Engineer: The target is the sensor of ECF-type sigma factor from Bacteroidota.

Target sequence: MKKLLSILSIVFISTAIYAQSENDYLELARDVLKTEKKAAIAELMDLSETESTPFWEIYNEYQGKLYLVQNKRIAIIKDFADHFETLTDEKADQLWINAMAYAQEVLKLEKQYYKKFKKILPAGKAARFFQAENKIETMIDAQLALEIPLIETK

Starting minibinder sequence: MIEVLEKLLEIVNEVDDPETAFNQIAGVLNAAFAEDREYYQRELGLLRIILQEDEKEPTPDNKVIARMFIRAYLRLDKILEKRLKEAEQ

Here is the predicted structure of the unmutated complex.
């Protein structure tokens, strides 16, 4: 319990007293990261005047769908935290099957939106967007991974 | 943590010379790790790698991404600090 509560703090920098409302704390950090990521993407992309409006429309749609898919990752982490000290082989199998299904959904969403971005951007700029997005998301994933303990086995 | 993040953000935003920025970032991070290695490794470990490698061999893209995380962490810490103070009243 105490170790897995710090998983939430890694995304949010602090393990402070606000852990009393895990959902409130998590949503706050997701909103902060979403806002700062959008600003970083704006700085990293070299969008022309005609590209900008349609790009941001597709971007906001993509991020909204990604947010919903990422709720499944959060649910998996919470389920792991709830069962960590009494983890059975059956629960561990379920958690990992769900983790693989989550990864597949993310990839499917990325493929779908790469096609959408290519309709309004040259392929190089569409690829650049996903390179930048992937760099940011990989860092978030790495920080989460540092706080998720390995499944304990006999 | 807020003081460390404010120092890092200032260096990233205001120090143009890469060698100077690298040395200042290393100084700030080394002092933080000396104070509490486990805490700062958990919170800043990946940021340290990006900032120190980027300022050694600068890339504008990695600097933008590092700034994003510094800004996000700083905003979150400040919001939580404010909520803590309000809860004490």
């Amino acid at each position: 319990m105490k170790k897995l509560l710090s998983i939430l703090s890694i995304v949010f920098i602090s393990t402070a007293i606000y852990a009393q409302s895990e959902n409130d704390y998590l949503e706050l950090a997701r909103d902060v990261l979403k806002t700062e990521k959008k600003a970083a993407i704006a700085e990293l992309m070299d969008l022309s005047e005609t590209e900008s409006t349609p790009f941001w429309e597709i971007y906001n749609e993509y991020q909204g769908k990604l947010y919903l898919v990422q709720n499944k990752r959060i649910a998996i982490i919470k389920d792991f935290a709830d069962h960590f000290e009494t983890l059975t082989d059956e629960k561990a199998d379920q958690l990992w099957i769900n983790a693989m299904a989550y990864a597949q959904e993310v990839l499917k969403l990325e493929k779908q939106y790469y096609k959408k971005f290519k309709k309004i951007l040259p392929a190089g700029k569409a690829a650049r967007f996903f390179q930048a997005e992937n760099k940011i998301e990989t860092m978030i994933d790495a920080q989460l991974a540092l706080e998720i303990p390995l499944i304990e086995t006999k | 943590m807020i003081e460390v993040l404010e120092k890092l953000l200032e260096i990233v935003n205001e120090v143009d010379d890469p060698e100077t920025a690298f040395n200042q970032i290393a100084g700030v991070l080394n002092a933080a790790f000396a104070e509490d290695r486990e805490y700062y490794q958990r919170e800043l470990g990946l940021l340290r790698i990006i900032l120190q490698e980027d300022e050694k061999e600068p890339t504008p893209d990695n600097k933008v991404i590092a700034r994003m995380f510094i800004r996000a962490y700083l905003r979150l810490d400040k919001i939580l600090e404010k909520r803590l103070k309000e809860a004490e009243q």

Analyst: All structures and outcomes discussed here are computed predictions, plausible but not verified by measurement.

Engineer: Say whether Val64Asn in the binder raises binding.

Analyst: It doesn't; it lowers predicted binding. Val64, on the binder's fourth helix, rests against target Ala40, Glu43 and Leu44, whereas asparagine only grazes the last two. A polar amide probably suits this largely nonpolar patch less well. The starting design remains the running best.

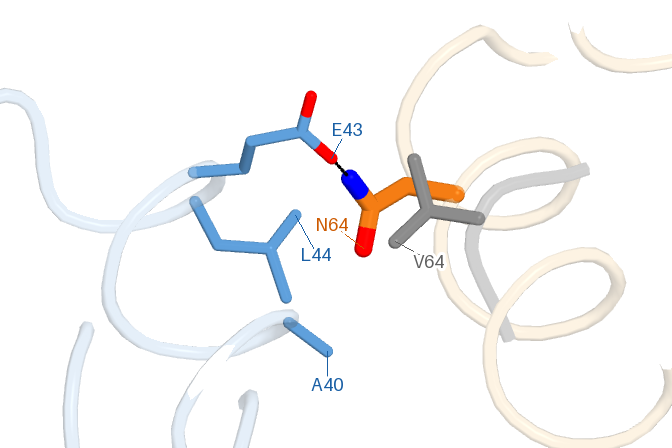
Val64Asn, with the old side chain in gray, the new one in orange, and target Ala40, Glu43 and Leu44 in blue. Dashes in these pictures mark polar contacts in a single prediction; the description keeps to bonds found in a majority of the models.

Engineer: Does Leu46Gly improve complementarity at the interface?

Analyst: No, predicted binding is about unchanged. Leu46, on the binder's third helix, lies against target Met139, Ala142 and Gln143. Glycine hardly reaches Met139, the binder shifts, and binder Arg71 loses its salt bridge to target Glu36. The contacts don't explain why this costs so little. The mutation is not carried forward here.

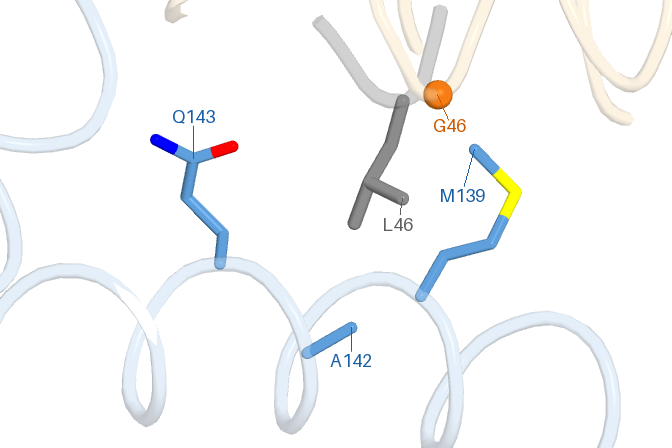
Leu46Gly beside target Met139, Ala142 and Gln143.

Engineer: Is the Leu84Arg variant a stronger or weaker binder than the running best?

Analyst: Stronger, as modelled, and it becomes the running best. Leu84, near the end of the binder's fourth helix, touches target Tyr18 and makes a backbone hydrogen bond with it. Arginine has no lasting target contact, though binder Leu76 now reaches target Tyr25. A charged residue may suit this peripheral position, but the contacts offer no clear cause.

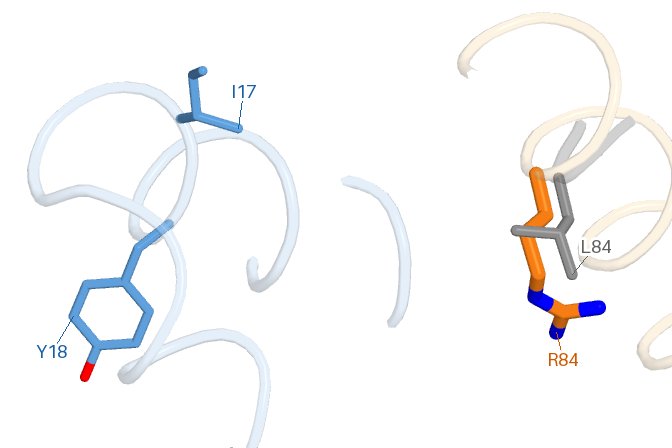
Leu84Arg with target Ile17 and Tyr18.

Engineer: How should the Asp54Leu variant be ranked against the running best?

Analyst: Far above it in predicted binding, so Leu54 is carried forward. Aspartate at this third-helix position has no stable partner on the target, while leucine settles against target Met139. Binder Ala87 also gains contact with target Tyr18. The likely benefit is that a hydrophobic side chain covers the methionine, where a carboxylate would be costly to bury.

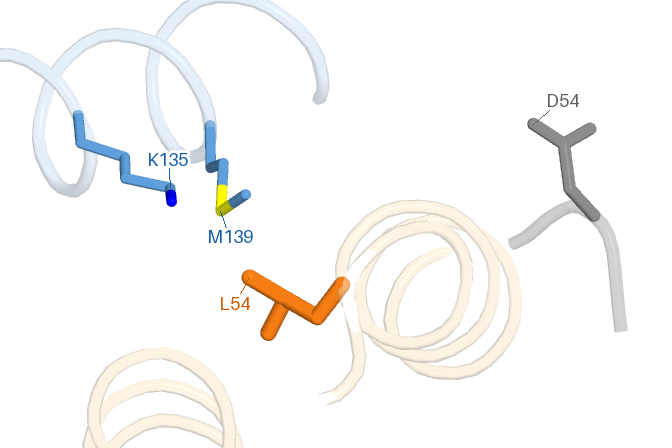
Asp54Leu near target Lys135 and Met139, with the old binder laid onto the new pose.

Engineer: Give me a call on Leu76Ile: keep, cut, or indifferent?

Analyst: Indifferent; computed binding is flat. On the binder's fourth helix, Leu76 contacts target Val11, Phe12, Leu28 and Ala29. Isoleucine meets Phe12, Ala29 and Val32, and binder Ala87 leaves target Tyr18. This looks like an even exchange of hydrophobic contacts, and the running best stays as it is.

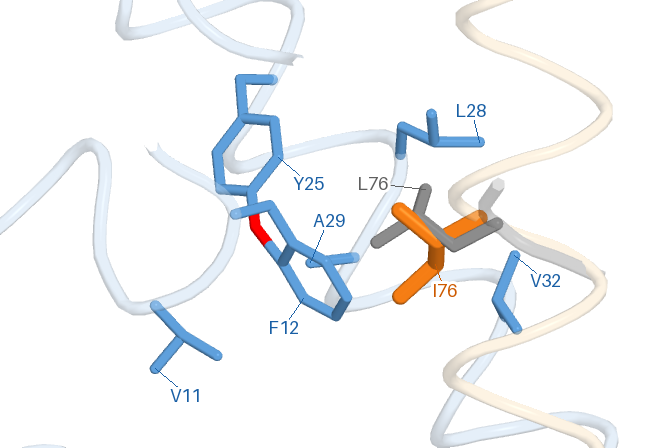
Leu76Ile among target Val11, Phe12, Tyr25, Leu28, Ala29 and Val32.

Engineer: Do Leu46Gly and Leu76Ile together strengthen how the binder holds onto the target?

Analyst: Yes, they strengthen predicted binding, and both join the running best. Binder position 46 goes from packing against target Gln143 and Leu146 to just brushing Gln143. Position 76 keeps target Phe12 and Ala29 and trades Val11 and Leu28 for Ile13 and Val32, while binder Ala87 again loses target Tyr18. Each mutation is neutral alone, although Leu46Gly is judged on an earlier design. The gain may therefore depend on context; the contacts don't account for it.

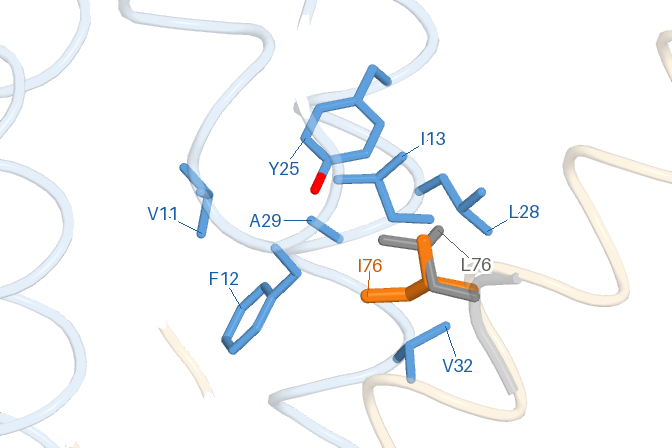
Leu76Ile in the paired variant, with target Val11, Phe12, Ile13, Tyr25, Leu28, Ala29 and Val32.

Engineer: Say whether Met68Asp with Ile79Tyr raises binding.

Analyst: It doesn't; predicted binding falls sharply, and both are dropped. On the binder's fourth helix, Met68 nestles among target Glu36, Lys37, Ala40 and Ile136, and Ile79 touches target Leu28. The variant cannot be placed reliably on the target, so its contacts are unknown. Aspartate might repel Glu36, and tyrosine might crowd Leu28, but neither can be singled out.

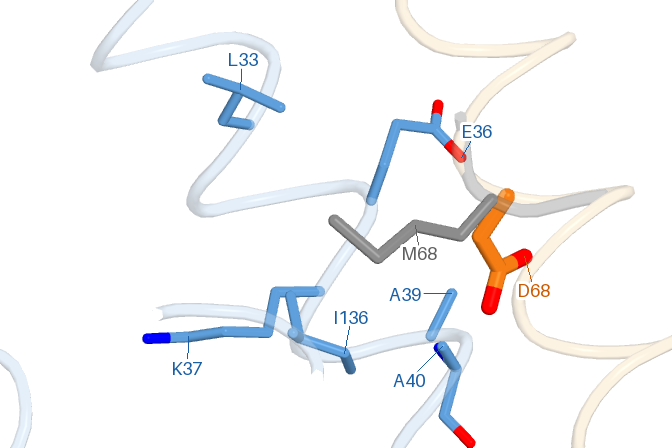
Met68Asp laid onto the earlier design's pose, with target Leu33, Glu36, Lys37, Ala39, Ala40 and Ile136.

Engineer: Does Ile49Val improve complementarity with the target?

Analyst: No, modelled binding is essentially unchanged. Ile49, on the binder's third helix, only skims target Gln143 and Leu146, and the shorter valine makes no persistent contact. There seems to be little to lose here. Ile49 stays.

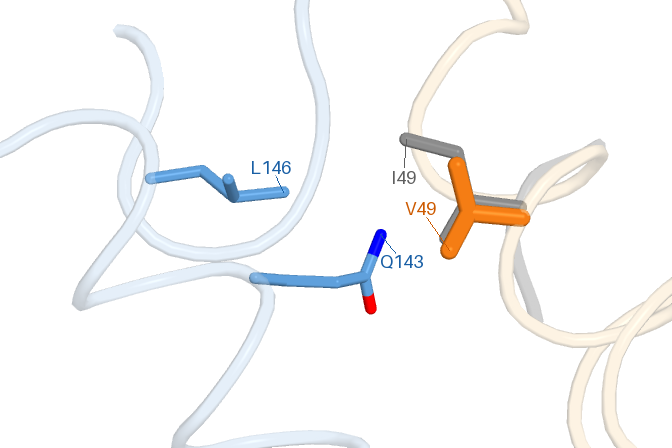
Ile49Val near target Gln143 and Leu146.

Engineer: Is the Leu80Val variant stronger or weaker than the running best?

Analyst: Neither; it is predicted to be about on par. Leu80, on the binder's fourth helix, sits against target Ile13, Tyr25 and Leu28. Valine contacts Thr15 and Tyr25, and binder Ile76 also picks up Tyr25. That repacking may offset the smaller side chain. Leu80 is retained.

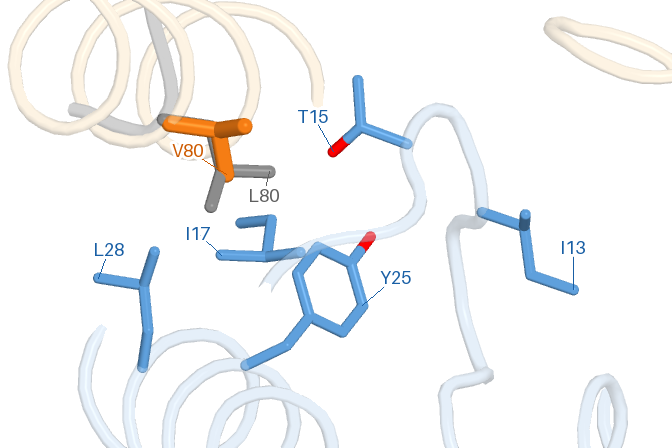
Leu80Val with target Ile13, Thr15, Ile17, Tyr25 and Leu28.

Engineer: Where does the Ile65Asp variant rank against the running best?

Analyst: Below it in predicted binding, so Ile65 stays. This fourth-helix isoleucine fits against target Leu44, Lys135 and Ile136. Aspartate forms a salt bridge with Lys135 and touches target Met139, while binder Tyr73 gains a hydrogen bond to target Gln143. The new polar contacts apparently cannot repay the lost hydrophobic packing and the cost of stripping water from a charge.

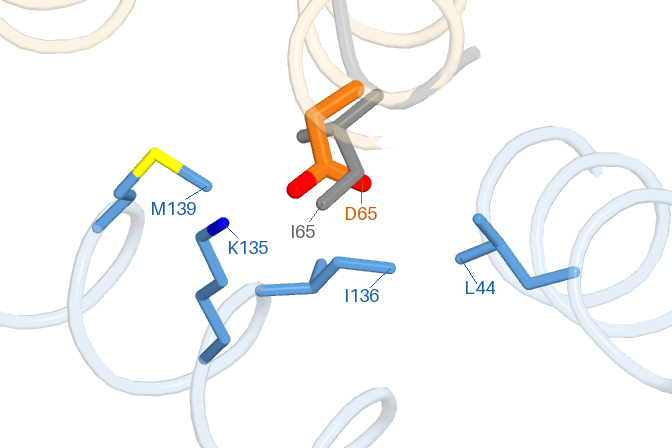
Ile65Asp among target Leu44, Lys135, Ile136 and Met139.

Engineer: What is your call on Leu54Pro with Arg67Gly: keep, cut, or indifferent?

Analyst: Cut; computed binding is far worse. Binder position 54 loses target Met139, position 67 loses its salt bridge to target Glu43, and the binder sits differently. Neither new residue holds a target contact. Proline can disrupt the third helix and glycine can loosen the fourth, but their shares of the loss cannot be separated.

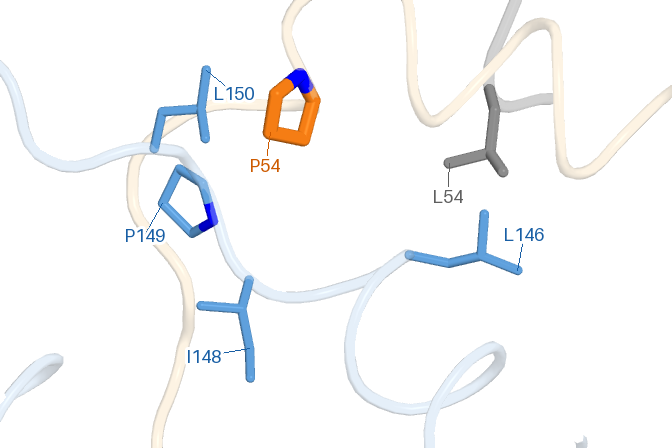
Leu54Pro with target Leu146, Ile148, Pro149 and Leu150, the old binder laid onto the new pose.

Engineer: Does Met68Tyr strengthen the binder's hold on the target?

Analyst: No, binding is expected to weaken, and Met68 stays. Tyrosine keeps methionine's contacts with target Glu36, Lys37, Ala40 and Ile136, and adds packing against target Leu33 plus a hydrogen bond to its backbone. The contacts alone don't explain the drop. Perhaps flexible methionine fits this space more comfortably than a rigid ring.

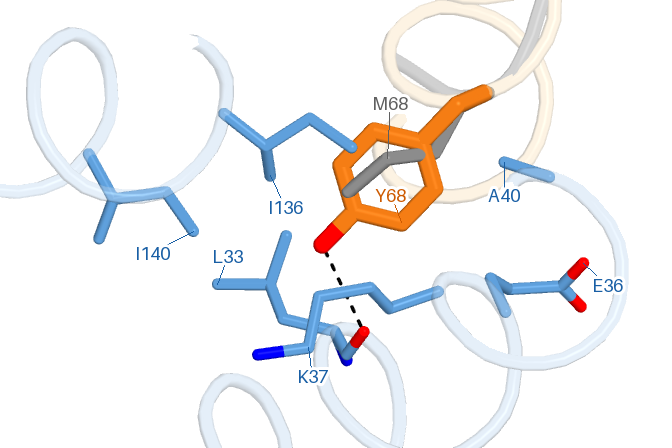
Met68Tyr among target Leu33, Glu36, Lys37, Ala40, Ile136 and Ile140.

Engineer: Say whether Phe69Ile raises binding.

Analyst: It doesn't; it lowers modelled binding. Phe69, on the binder's fourth helix, reaches a hydrophobic cluster of target Phe12, Ile136, Met139 and Ile140. Isoleucine merely brushes target Leu33. Binder Ile65, Tyr73 and Ile76 gain contacts with target Met139, Gln143 and Tyr25 respectively, but these seem not to replace the ring. Phe69 stays.

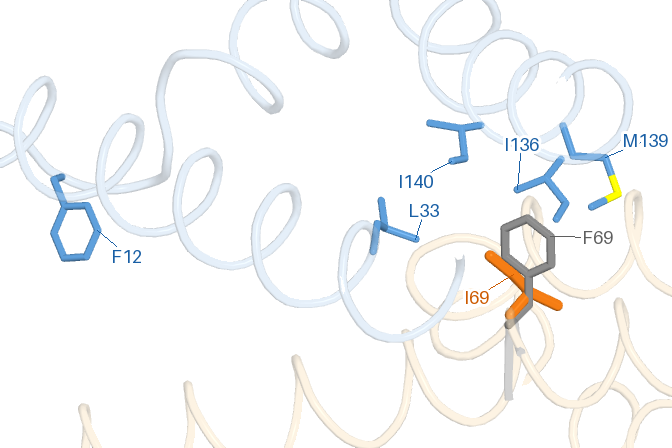
Phe69Ile with target Phe12, Leu33, Ile136, Met139 and Ile140.

Engineer: Does Arg71Lys improve complementarity at the interface?

Analyst: No, predicted binding stays about the same. At this fourth-helix position, both side chains lie along target Glu36 and form a salt bridge with it. A positive charge on a long, flexible chain appears sufficient. The running best keeps Arg71.

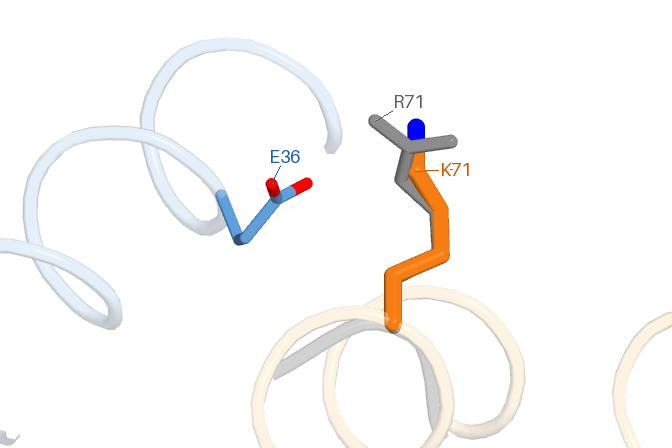
Arg71Lys beside target Glu36.

Engineer: Is the Arg75His variant a stronger or weaker binder than the running best?

Analyst: Neither; they are roughly equal as computed. Arg75, on the binder's fourth helix, touches target Val32 and forms a salt bridge with target Glu36. Histidine keeps Val32 and hydrogen-bonds to Glu36, which binder Ala72 now also contacts. A hydrogen bond may be enough here, but Arg75 remains.

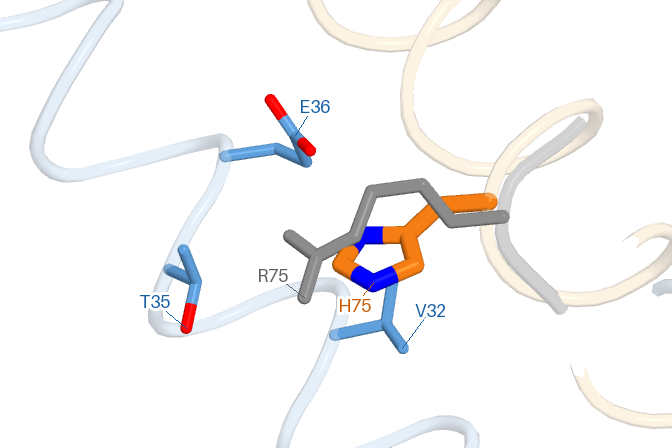
Arg75His near target Val32, Thr35 and Glu36.

Engineer: How should the Phe69Val variant be ranked against the running best?

Analyst: Below it in predicted binding, so it is set aside. Valine gives up the ring's packing with target Phe12, Ile136, Met139 and Ile140, leaving only a glancing touch on Met139, which binder Ile65 now contacts. As with isoleucine, a smaller branched side chain probably lacks the reach to fill this site, despite being hydrophobic.

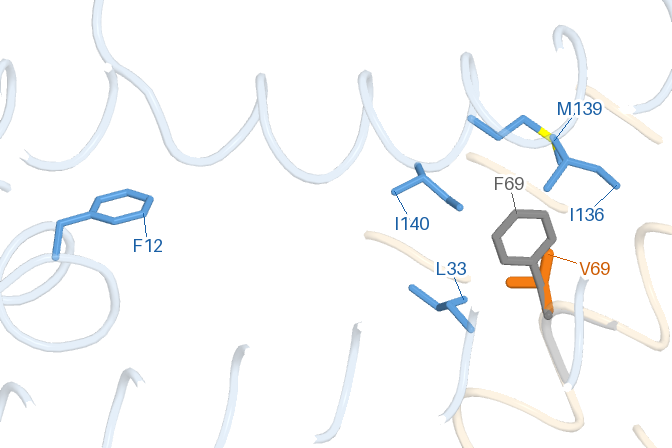
Phe69Val with target Phe12, Leu33, Ile136, Met139 and Ile140.

Engineer: Give me a call on the binder's Glu43Arg: keep, cut, or indifferent?

Analyst: Indifferent; predicted binding is flat. Binder Glu43, on the third helix, hydrogen-bonds to Ser14 in a target loop, whereas arginine only grazes target Ile13 and Thr15. Tolerance of a charge reversal suggests that this bond contributes little. The glutamate stays.

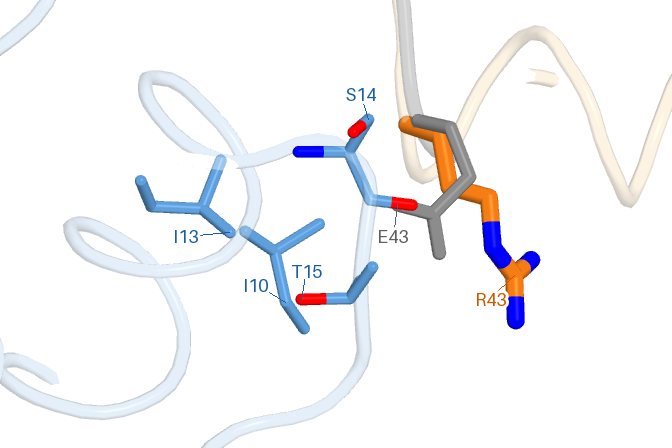
Binder Glu43Arg near target Ile10, Ile13, Ser14 and Thr15.

Engineer: Does Arg67Lys strengthen how the binder holds onto the target?

Analyst: No, modelled binding stays roughly where it is. Lysine preserves the salt bridge from the binder's fourth helix to target Glu43, so either positive side chain seems to serve. Arg67 is retained.

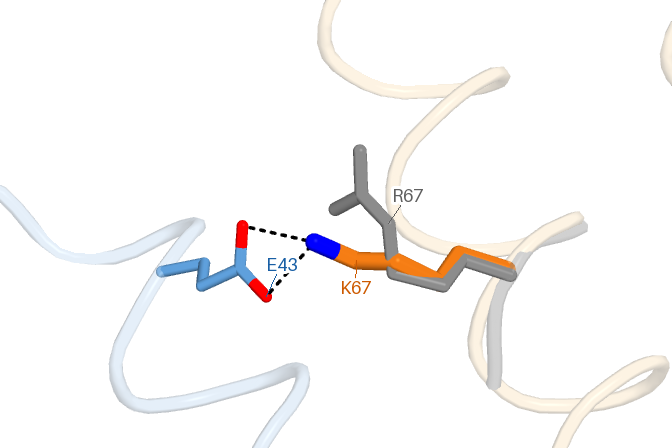
Arg67Lys beside target Glu43.

Engineer: Which design is best overall?

Analyst: The one carrying Leu46Gly, Asp54Leu, Leu76Ile and Leu84Arg. Its predicted binding is far better than the starting design's, and its interface is modelled with confidence.

Final sequence: MIEVLEKLLEIVNEVDDPETAFNQIAGVLNAAFAEDREYYQRELGGLRIILQELEKEPTPDNKVIARMFIRAYLRIDKILEKRRKEAEQ

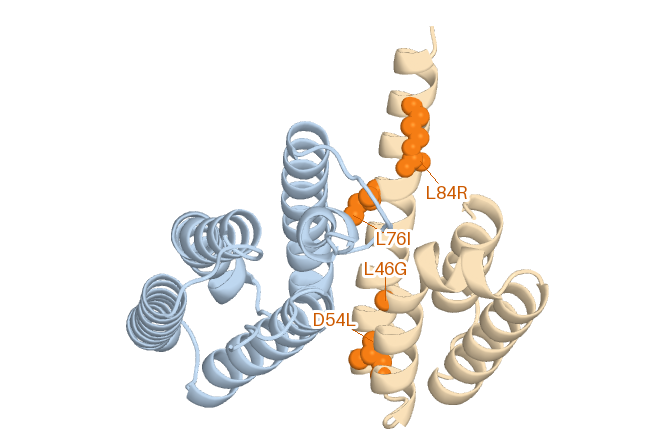
The whole final complex, with the target in pale blue, the binder in pale orange, and side chains that differ from the start as orange spheres.

Engineer: What does this target want from a binder?

Analyst: The predictions favor a hydrophobic face on the binder's fourth helix. Val64 and Ile65 cover the area around target Leu44, flexible Met68 fits by target Ala40 and Ile136, and aromatic Phe69 reaches target Phe12, Ile136, Met139 and Ile140. On the third helix, they strongly favor leucine over aspartate at position 54, against target Met139.

Along the edge, binder positions 67 and 71 pair with target Glu43 and Glu36 using either arginine or lysine, and position 75 accepts histidine. Binder positions 76 and 80 tolerate modest aliphatic swaps. Gly46 together with Ile76 is favored, as is Arg84, though for unclear reasons.

The predictions argue against polar replacements at binder positions 64 and 65, even when a salt bridge forms, against tyrosine at 68, and against smaller branched residues at 69. They strongly disfavor Asp68 combined with Tyr79, and the helix-breaking pair of Pro54 and Gly67.